Meeting a Tryptophan with a Helix: Designing a Minibinder for a Peptidase C-Terminal Domain

The most distinctive residue of this site is a tryptophan on a β-strand, a broad aromatic surface that several binder side chains can share. It belongs to a peptidase C-terminal archaeal/bacterial domain-containing protein from a Verrucomicrobiota bacterium. The binder is a 78-residue minibinder that meets the site with a strand, a loop and a helix. Every structure and every outcome here was computed by a structure prediction model; no binding was measured.

Target sequence: MREDYWGGDLGSGEKKAVRQQLFKGNEYWFWLGTEVDKAKVSVHVYDSDGKLAEEPDSWEKGHFAAAHVIPKATGSYFIIVSVEQSPEERTHWALVYGFR

Starting binder sequence: MWHYRVLASDGSFDVTVSVRAKRKDADGSFIYVVKVTLRRNGREKTVSFEVRAKDDDEAAFKIFREILLAVLRVLREQ

Predicted structure:
Amino acid sequence: MREDYWGGDLGSGEKKAVRQQLFKGNEYWFWLGTEVDKAKVSVHVYDSDGKLAEEPDSWEKGHFAAAHVIPKATGSYFIIVSVEQSPEERTHWALVYGFR
Amino acid sequence: MWHYRVLASDGSFDVTVSVRAKRKDADGSFIYVVKVTLRRNGREKTVSFEVRAKDDDEAAFKIFREILLAVLRVLREQ
């Protein structure tokens, strides 16, 4: 159960780190969004050394963003969920991620 | 095939995704019939939709988007 690692909506300029074990040999996408149309969000994935681990076709567009990850090594990765700006004092968000 | 997980700001969901049909359209593209079930706290919501895509990769992209929209809708309604 991953209770406290995902908790809480975010204010403007706030970030939340989600730790995930990712496996070499899998392909991952992390999709972030909010229903707040005027919000701007970002999602970035870093390896355990703090290096950016996402592929170039990762993207941001307004209240949606996605990171594409093909891990070079099995290990802990950090998915950084950010609300860059929002008209709401607190903005709820969702992260849909998957692998093949 | 893709395996999906969902995290929201107020907790996680169990998610089941089923591609129930894939048919070729006249222009060479494919129509994927998709069912998504989101479960949390003993409640269940099912969403069905079609995506048109040239291949499985484009279909997956559209399915991610639809799952995300479905989750966000549930969060708004709480």

That tryptophan is the target's W31. In the starting model, binder helix residues F61, F64, R65 and L68 lay against it. Further along the helix, L72 covered the target's G33, T34, E35, F64 and A94, and R76 formed a salt bridge with E35. The binder's first strand paired with the target strand running through L95, Y97 and F99, while S9, in the loop that follows, bonded to G8 and W93. Near the binder's start, W2 covered W29 and F99. Each trial edited the best design so far, called the parent; an edited design became the next parent only if it was predicted to bind better.

Trial 1 combined W2D in the opening loop, S12M in the loop after the strand and F61L on the helix. The result was a far poorer predicted binder. W2 had packed against the target's E27, W29, G98, F99 and R100, and F61 against W31 and W59, whereas S12 only grazed W6. The edited design gave no reliable pose, so no single edit can be blamed. Swapping a large aromatic for a small, charged aspartate probably did not help.

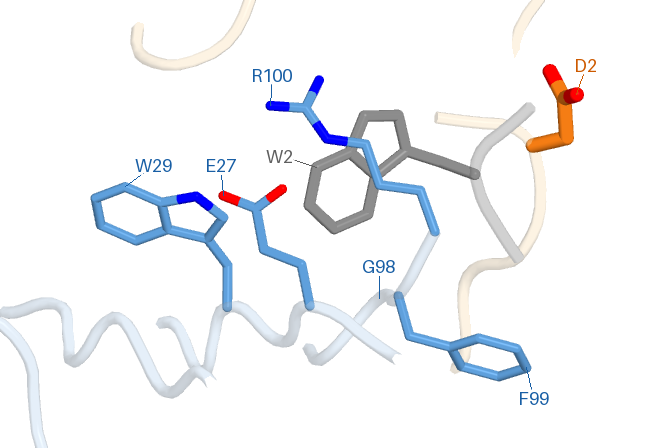
Close-up of W2D near the target's E27, W29, G98, F99 and R100, with the old side chain gray, the new one orange and the target's residues blue. Here and below, any dashes link polar atoms that lie close in one sampled model; the description keeps to bonds found in a majority of the models.

Trial 2 made one edit to the same parent, S12I in the loop, and it too was a far poorer predicted binder. The isoleucine gained packing against the target's R2 and Y5, where serine had only brushed W6. S9 gained a hydrogen bond to the backbone of G8, and L68 lost L32. These contacts do not account for so large a drop.

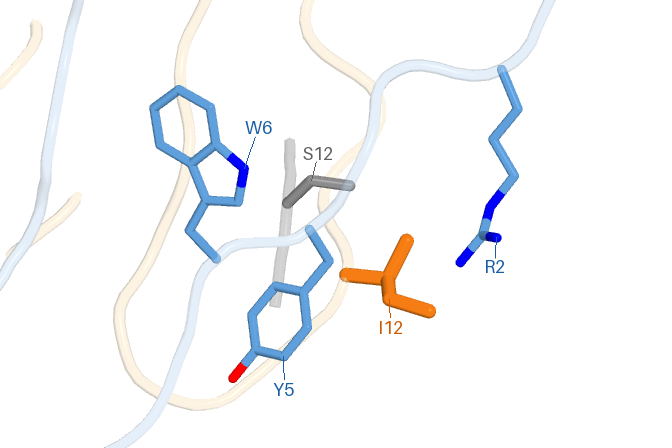
Close-up of S12I beside the target's R2, Y5 and W6.

Trial 3 brought together three helix edits, F64Y, L68F and R76K. The combination was a far poorer predicted binder. Y64 kept W31 but lost the target's W29, V96, Y97 and G98; F68 lost W31, L32 and V96. K76 preserved the salt bridge with E35, as its like charge would allow. S9 also lost its backbone bonds to G8 and W93. The edits' separate effects cannot be told apart.

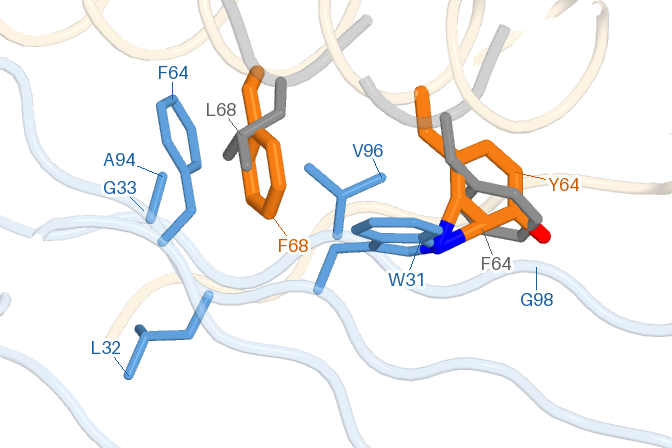
Close-up of F64Y and L68F among the target's W31, L32, G33, F64, A94, V96 and G98.

Trial 4 joined L7A on the strand to L68I and R76A on the helix, giving another far poorer predicted binder. A7 kept its backbone bond with L95 but lost side-chain packing on W6, L95 and Y97. I68 gave up L32 and A94, and A76 had no steady contact in place of the salt bridge with E35. Alanine's small, uncharged side chain may explain part of the loss, but the three edits came together.

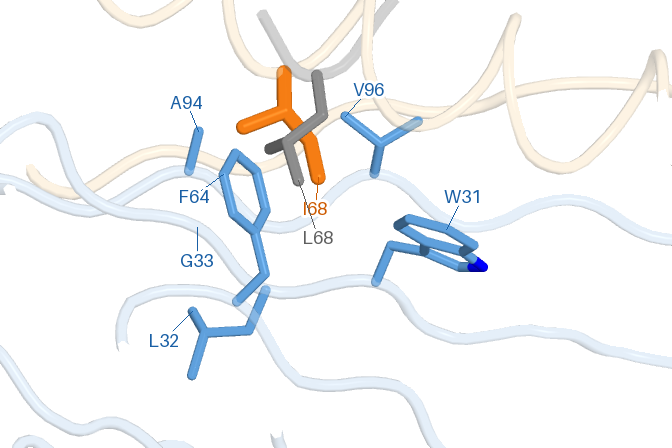
Close-up of L68I among the target's W31, L32, G33, F64, A94 and V96.

Trial 5 changed R5N and A8E on the strand and D57R at the helix. It was a far poorer predicted binder, and the model placed it with no confidence. In the parent, R5 paired through its backbone with Y97 and packed on it, A8 lightly touched W6, W93 and A94, and D57 made a salt bridge with the target's R100. D57R would set like charges against each other, a plausible but unisolated cause.

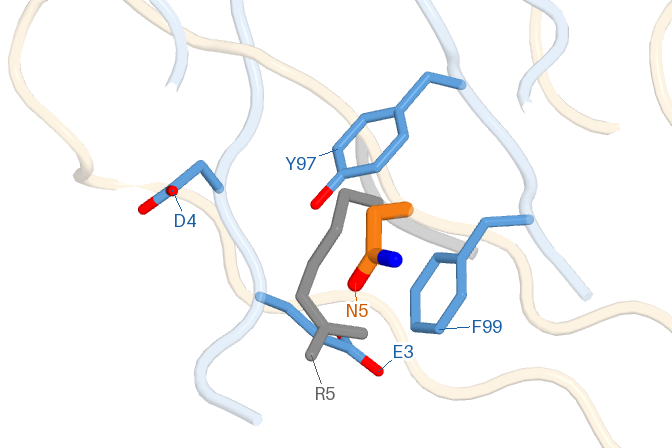
Close-up of R5N with the target's E3, D4, Y97 and F99.

Trial 6 tested S9A alone, in the loop, and produced a far poorer predicted binder. S9 had held G8 and W93 through backbone hydrogen bonds, had added a side-chain bond to the backbone of W93, and had packed on H92. A9 merely grazed Y5. Alanine lacks the hydroxyl needed for the side-chain bond, which probably contributed, though the backbone bonds vanished as well.

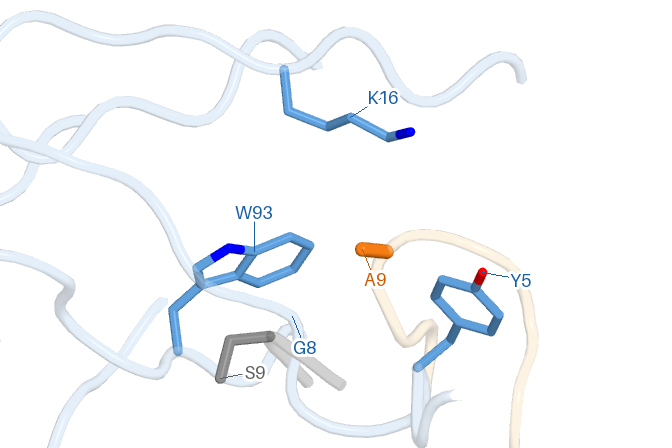
Close-up of S9A near the target's Y5, G8, K16 and W93, with the old binder laid onto the new pose.

Trial 7 placed a larger aromatic on the helix with L72Y, and this was a far poorer predicted binder. L72 had covered G33, T34, E35 and the target's F64 and A94; Y72 touched E35 and H92 instead. The binder's F64 also lost Y97. Tyrosine's bulk and polar hydroxyl probably suit this compact, largely greasy spot less well than leucine.

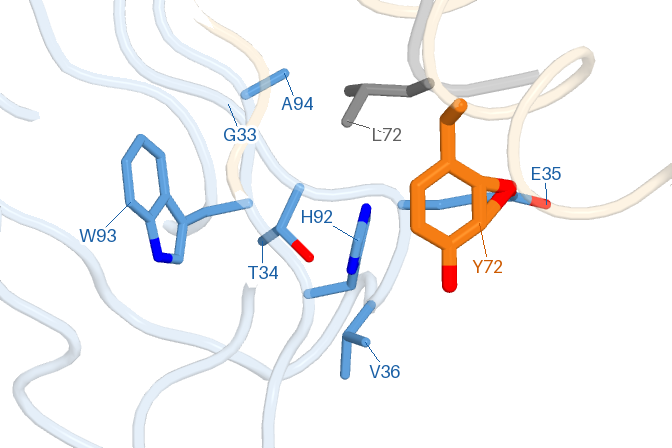
Close-up of L72Y among the target's G33, T34, E35, V36, H92, W93 and A94.

Trial 8, the single strand edit A8T, yielded a poorer predicted binder, though the drop was smaller than those before it. A8 had only light contact with W6, W93 and A94, and T8 retained just a light touch on W93. S9 lost its packing on H92. Such small changes explain the result only loosely.

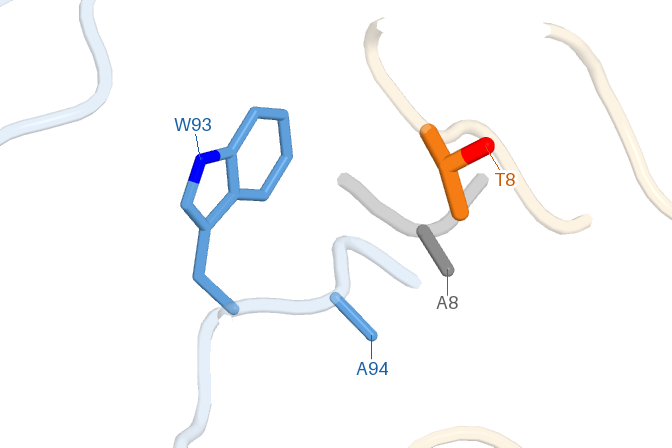
Close-up of A8T beside the target's W93 and A94.

Trial 9 returned to the helix with L72S, a far poorer predicted binder than the unchanged parent. S72 kept only E35 of the five residues leucine had covered. The binder's F64 shifted as well, gaining the target's F64 but losing W29, Y97 and G98, while Y4 gained W31. Serine is probably too small and polar to replace leucine here.

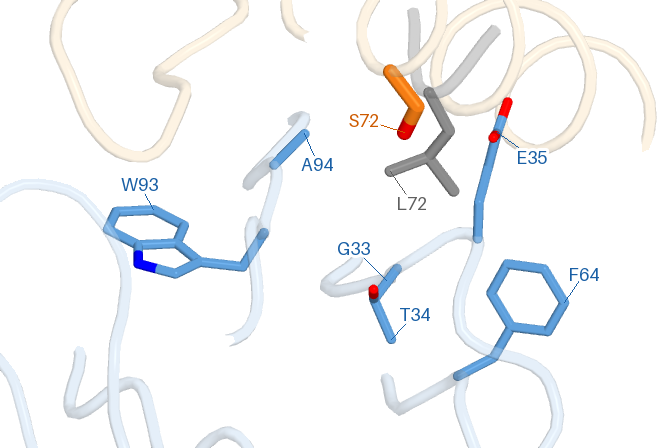
Close-up of L72S among the target's G33, T34, E35, F64, W93 and A94.

Trial 10 tried L72T at the same place, again a far poorer predicted binder. T72 made only faint contact with E35 and A94. Y4 and A60 gained W31, and A8 gained a backbone bond with W6, but S9 lost its bonds to W93. Threonine, also smaller and more polar than leucine, probably left the greasy patch underfilled.

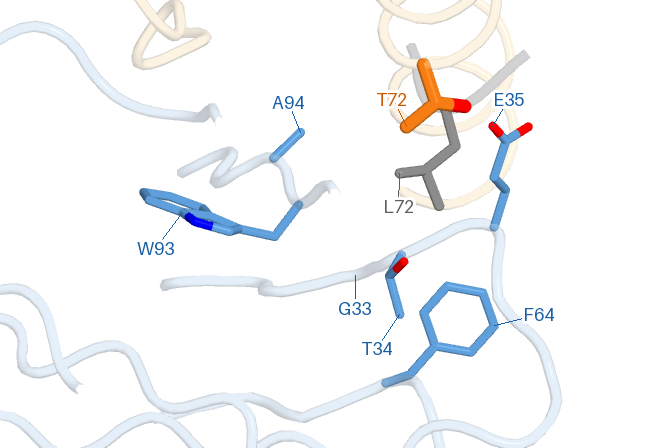
Close-up of L72T among the target's G33, T34, E35, F64, W93 and A94.

Trial 11 combined A8V on the strand, S12Y in the loop and L75V on the helix. Together they made a far poorer predicted binder. V8 did pack on A94, and Y12 lightly touched Q20, but V75 lost leucine's faint contacts with H92, W93 and A94. S9 lost H92 and its side-chain bond to W93, and V71 lost A94. Which edit mattered most is unresolved.

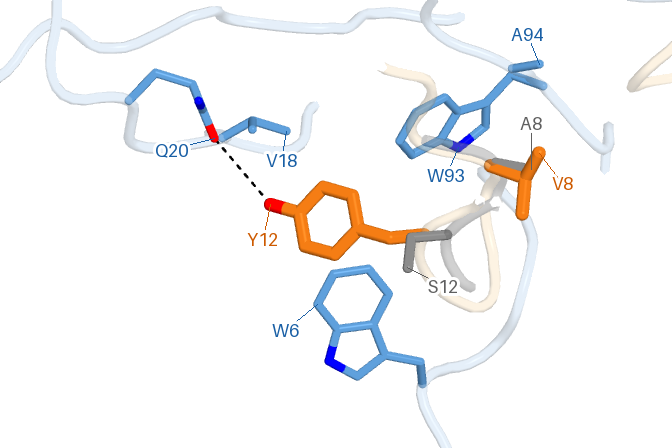
Close-up of A8V and S12Y with the target's W6, V18, Q20, W93 and A94.

Trial 12 enlarged the central helix aromatic with F64W, alone, and the outcome was a far poorer predicted binder. W64 still packed on W29, W31 and G98 but lost V96 and Y97, and neighboring L68 lost W31 and L32. Tryptophan is larger than phenylalanine, and its extra bulk may have disturbed the fit.

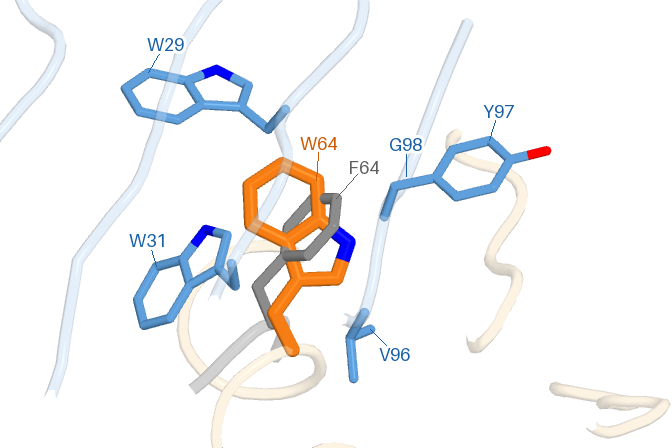
Close-up of F64W against the target's W29, W31, V96, Y97 and G98.

Trial 13 made the helix edit L69Q, a poorer predicted binder, again by a smaller margin than most. L69 had packed on the target's F64; Q69 had no steady contact. S9 also lost H92, and L68 lost L32. A polar glutamine is probably a weaker partner for phenylalanine than leucine is.

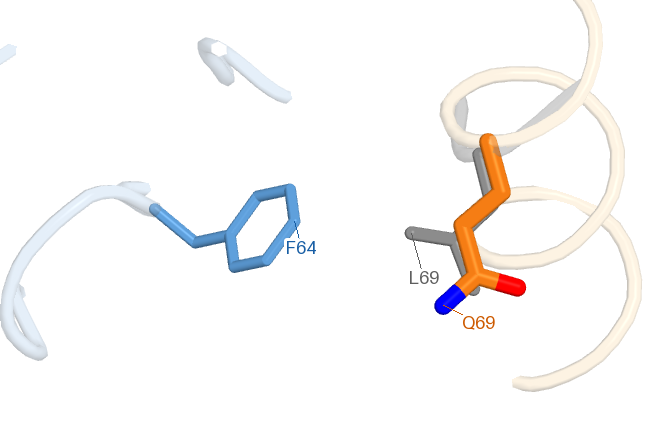
Close-up of L69Q beside the target's F64.

Trial 14 changed the strand's L7M and was a far poorer predicted binder. M7 kept the backbone bond with L95 and the packing on W6, but its side chain no longer packed on L95 or Y97. L72 also lost E35. Methionine is greasy too, so polarity does not explain the drop; the lost packing might.

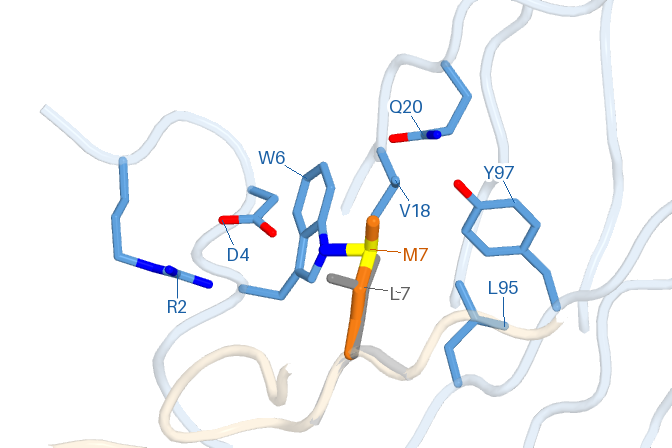
Close-up of L7M among the target's R2, D4, W6, V18, Q20, L95 and Y97.

Trial 15 set A8Q on the strand and S12R in the loop beside F64I on the helix, and the trio was a far poorer predicted binder. I64 kept W31 and V96 but lost W29, Y97 and G98. Q8 gained Y5 and W6, while R12 found no steady partner. S9 lost its backbone bonds to G8 and W93. Isoleucine's lack of an aromatic ring may have mattered, but the edits were not separated.

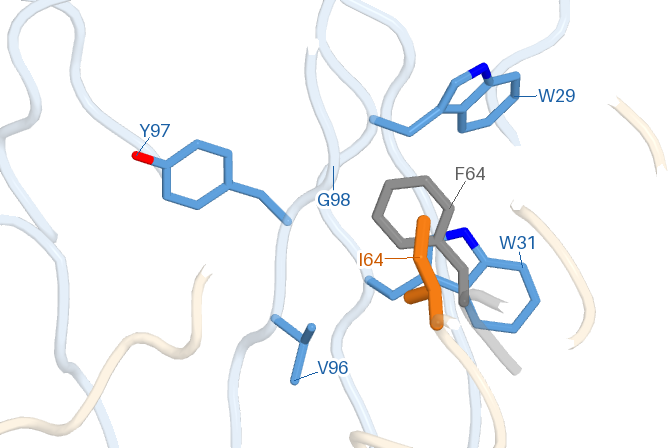
Close-up of F64I against the target's W29, W31, V96, Y97 and G98.

Trial 16 made one helix edit, R65M, and gave a better predicted binder, which became the new parent. R65 had packed on W31; M65 kept that contact and added the target's F64. An uncharged, flexible, greasy side chain probably suits these two aromatics better than arginine.

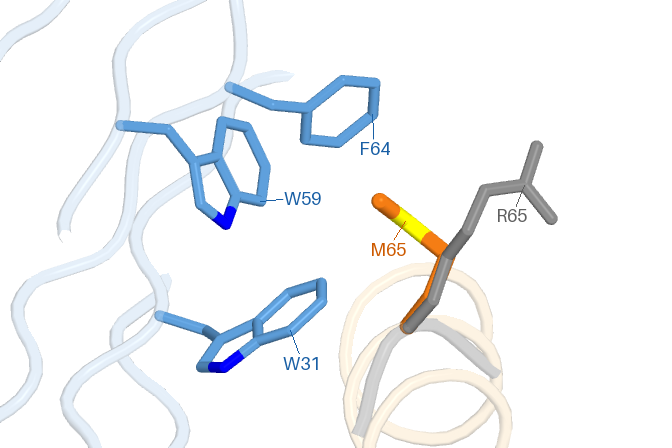
Close-up of R65M among the target's W31, W59 and F64.

Trial 17, built on the R65M parent, combined R5G and A8T on the strand with S12I in the loop. It was a better predicted binder than that parent, and all three edits were carried forward. G5 lost arginine's packing on Y97 but kept the backbone bond. T8 gained a backbone bond to Y5 and packed on A94, and I12 lightly touched Y5, while L7 lost W6. A8T and S12I had each done worse alone on the earlier parent, so the gain belongs to the combination; R5G was never tested alone.

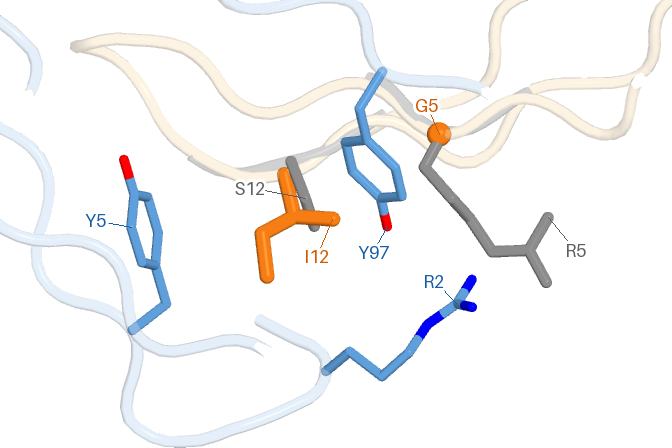
Close-up of R5G and S12I with the target's R2, Y5 and Y97.

The best design therefore carries R5G, A8T, S12I and R65M, and is a far better predicted binder than the start.

Final binder sequence: MWHYGVLTSDGIFDVTVSVRAKRKDADGSFIYVVKVTLRRNGREKTVSFEVRAKDDDEAAFKIFMEILLAVLRVLREQ

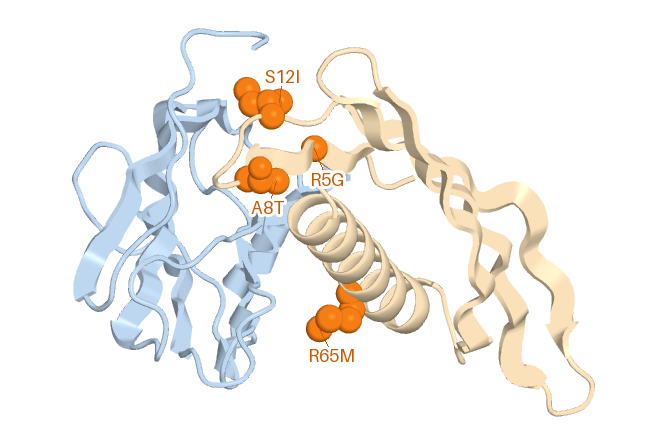
The whole final complex, with the target pale blue, the binder pale orange and the side chains that differ from the start shown as orange spheres.

What this target wants, as far as the predictions go, is a greasy helix face over W31, F64 and A94. They favor leucine at binder position 72, where tyrosine, serine and threonine each did far worse alone, and leucine over glutamine at 69. At 64 they favor phenylalanine: tryptophan failed alone, while tyrosine and isoleucine failed only in company. Methionine at 65 is favored over arginine. Leucine at 68 looks sensible, but its replacements were never isolated.

On the strand, the predictions favor leucine at 7 over methionine, with backbone pairing to L95, Y97 and F99 kept intact. Position 5 seems to tolerate glycine, which keeps that pairing, though only a combination shows it. Threonine at 8 and isoleucine at 12 appear to depend on their surroundings. In the loop, serine at 9 is favored for its bonds to G8 and W93, and alanine there is best avoided. An aromatic at 2, an acid at 57 facing R100 and a base at 76 facing E35 fit the modelled contacts, but were tested only in groups. The predictions advise against polar or poorly fitting side chains on the helix's greasy face, and against judging an edit by its new contacts alone.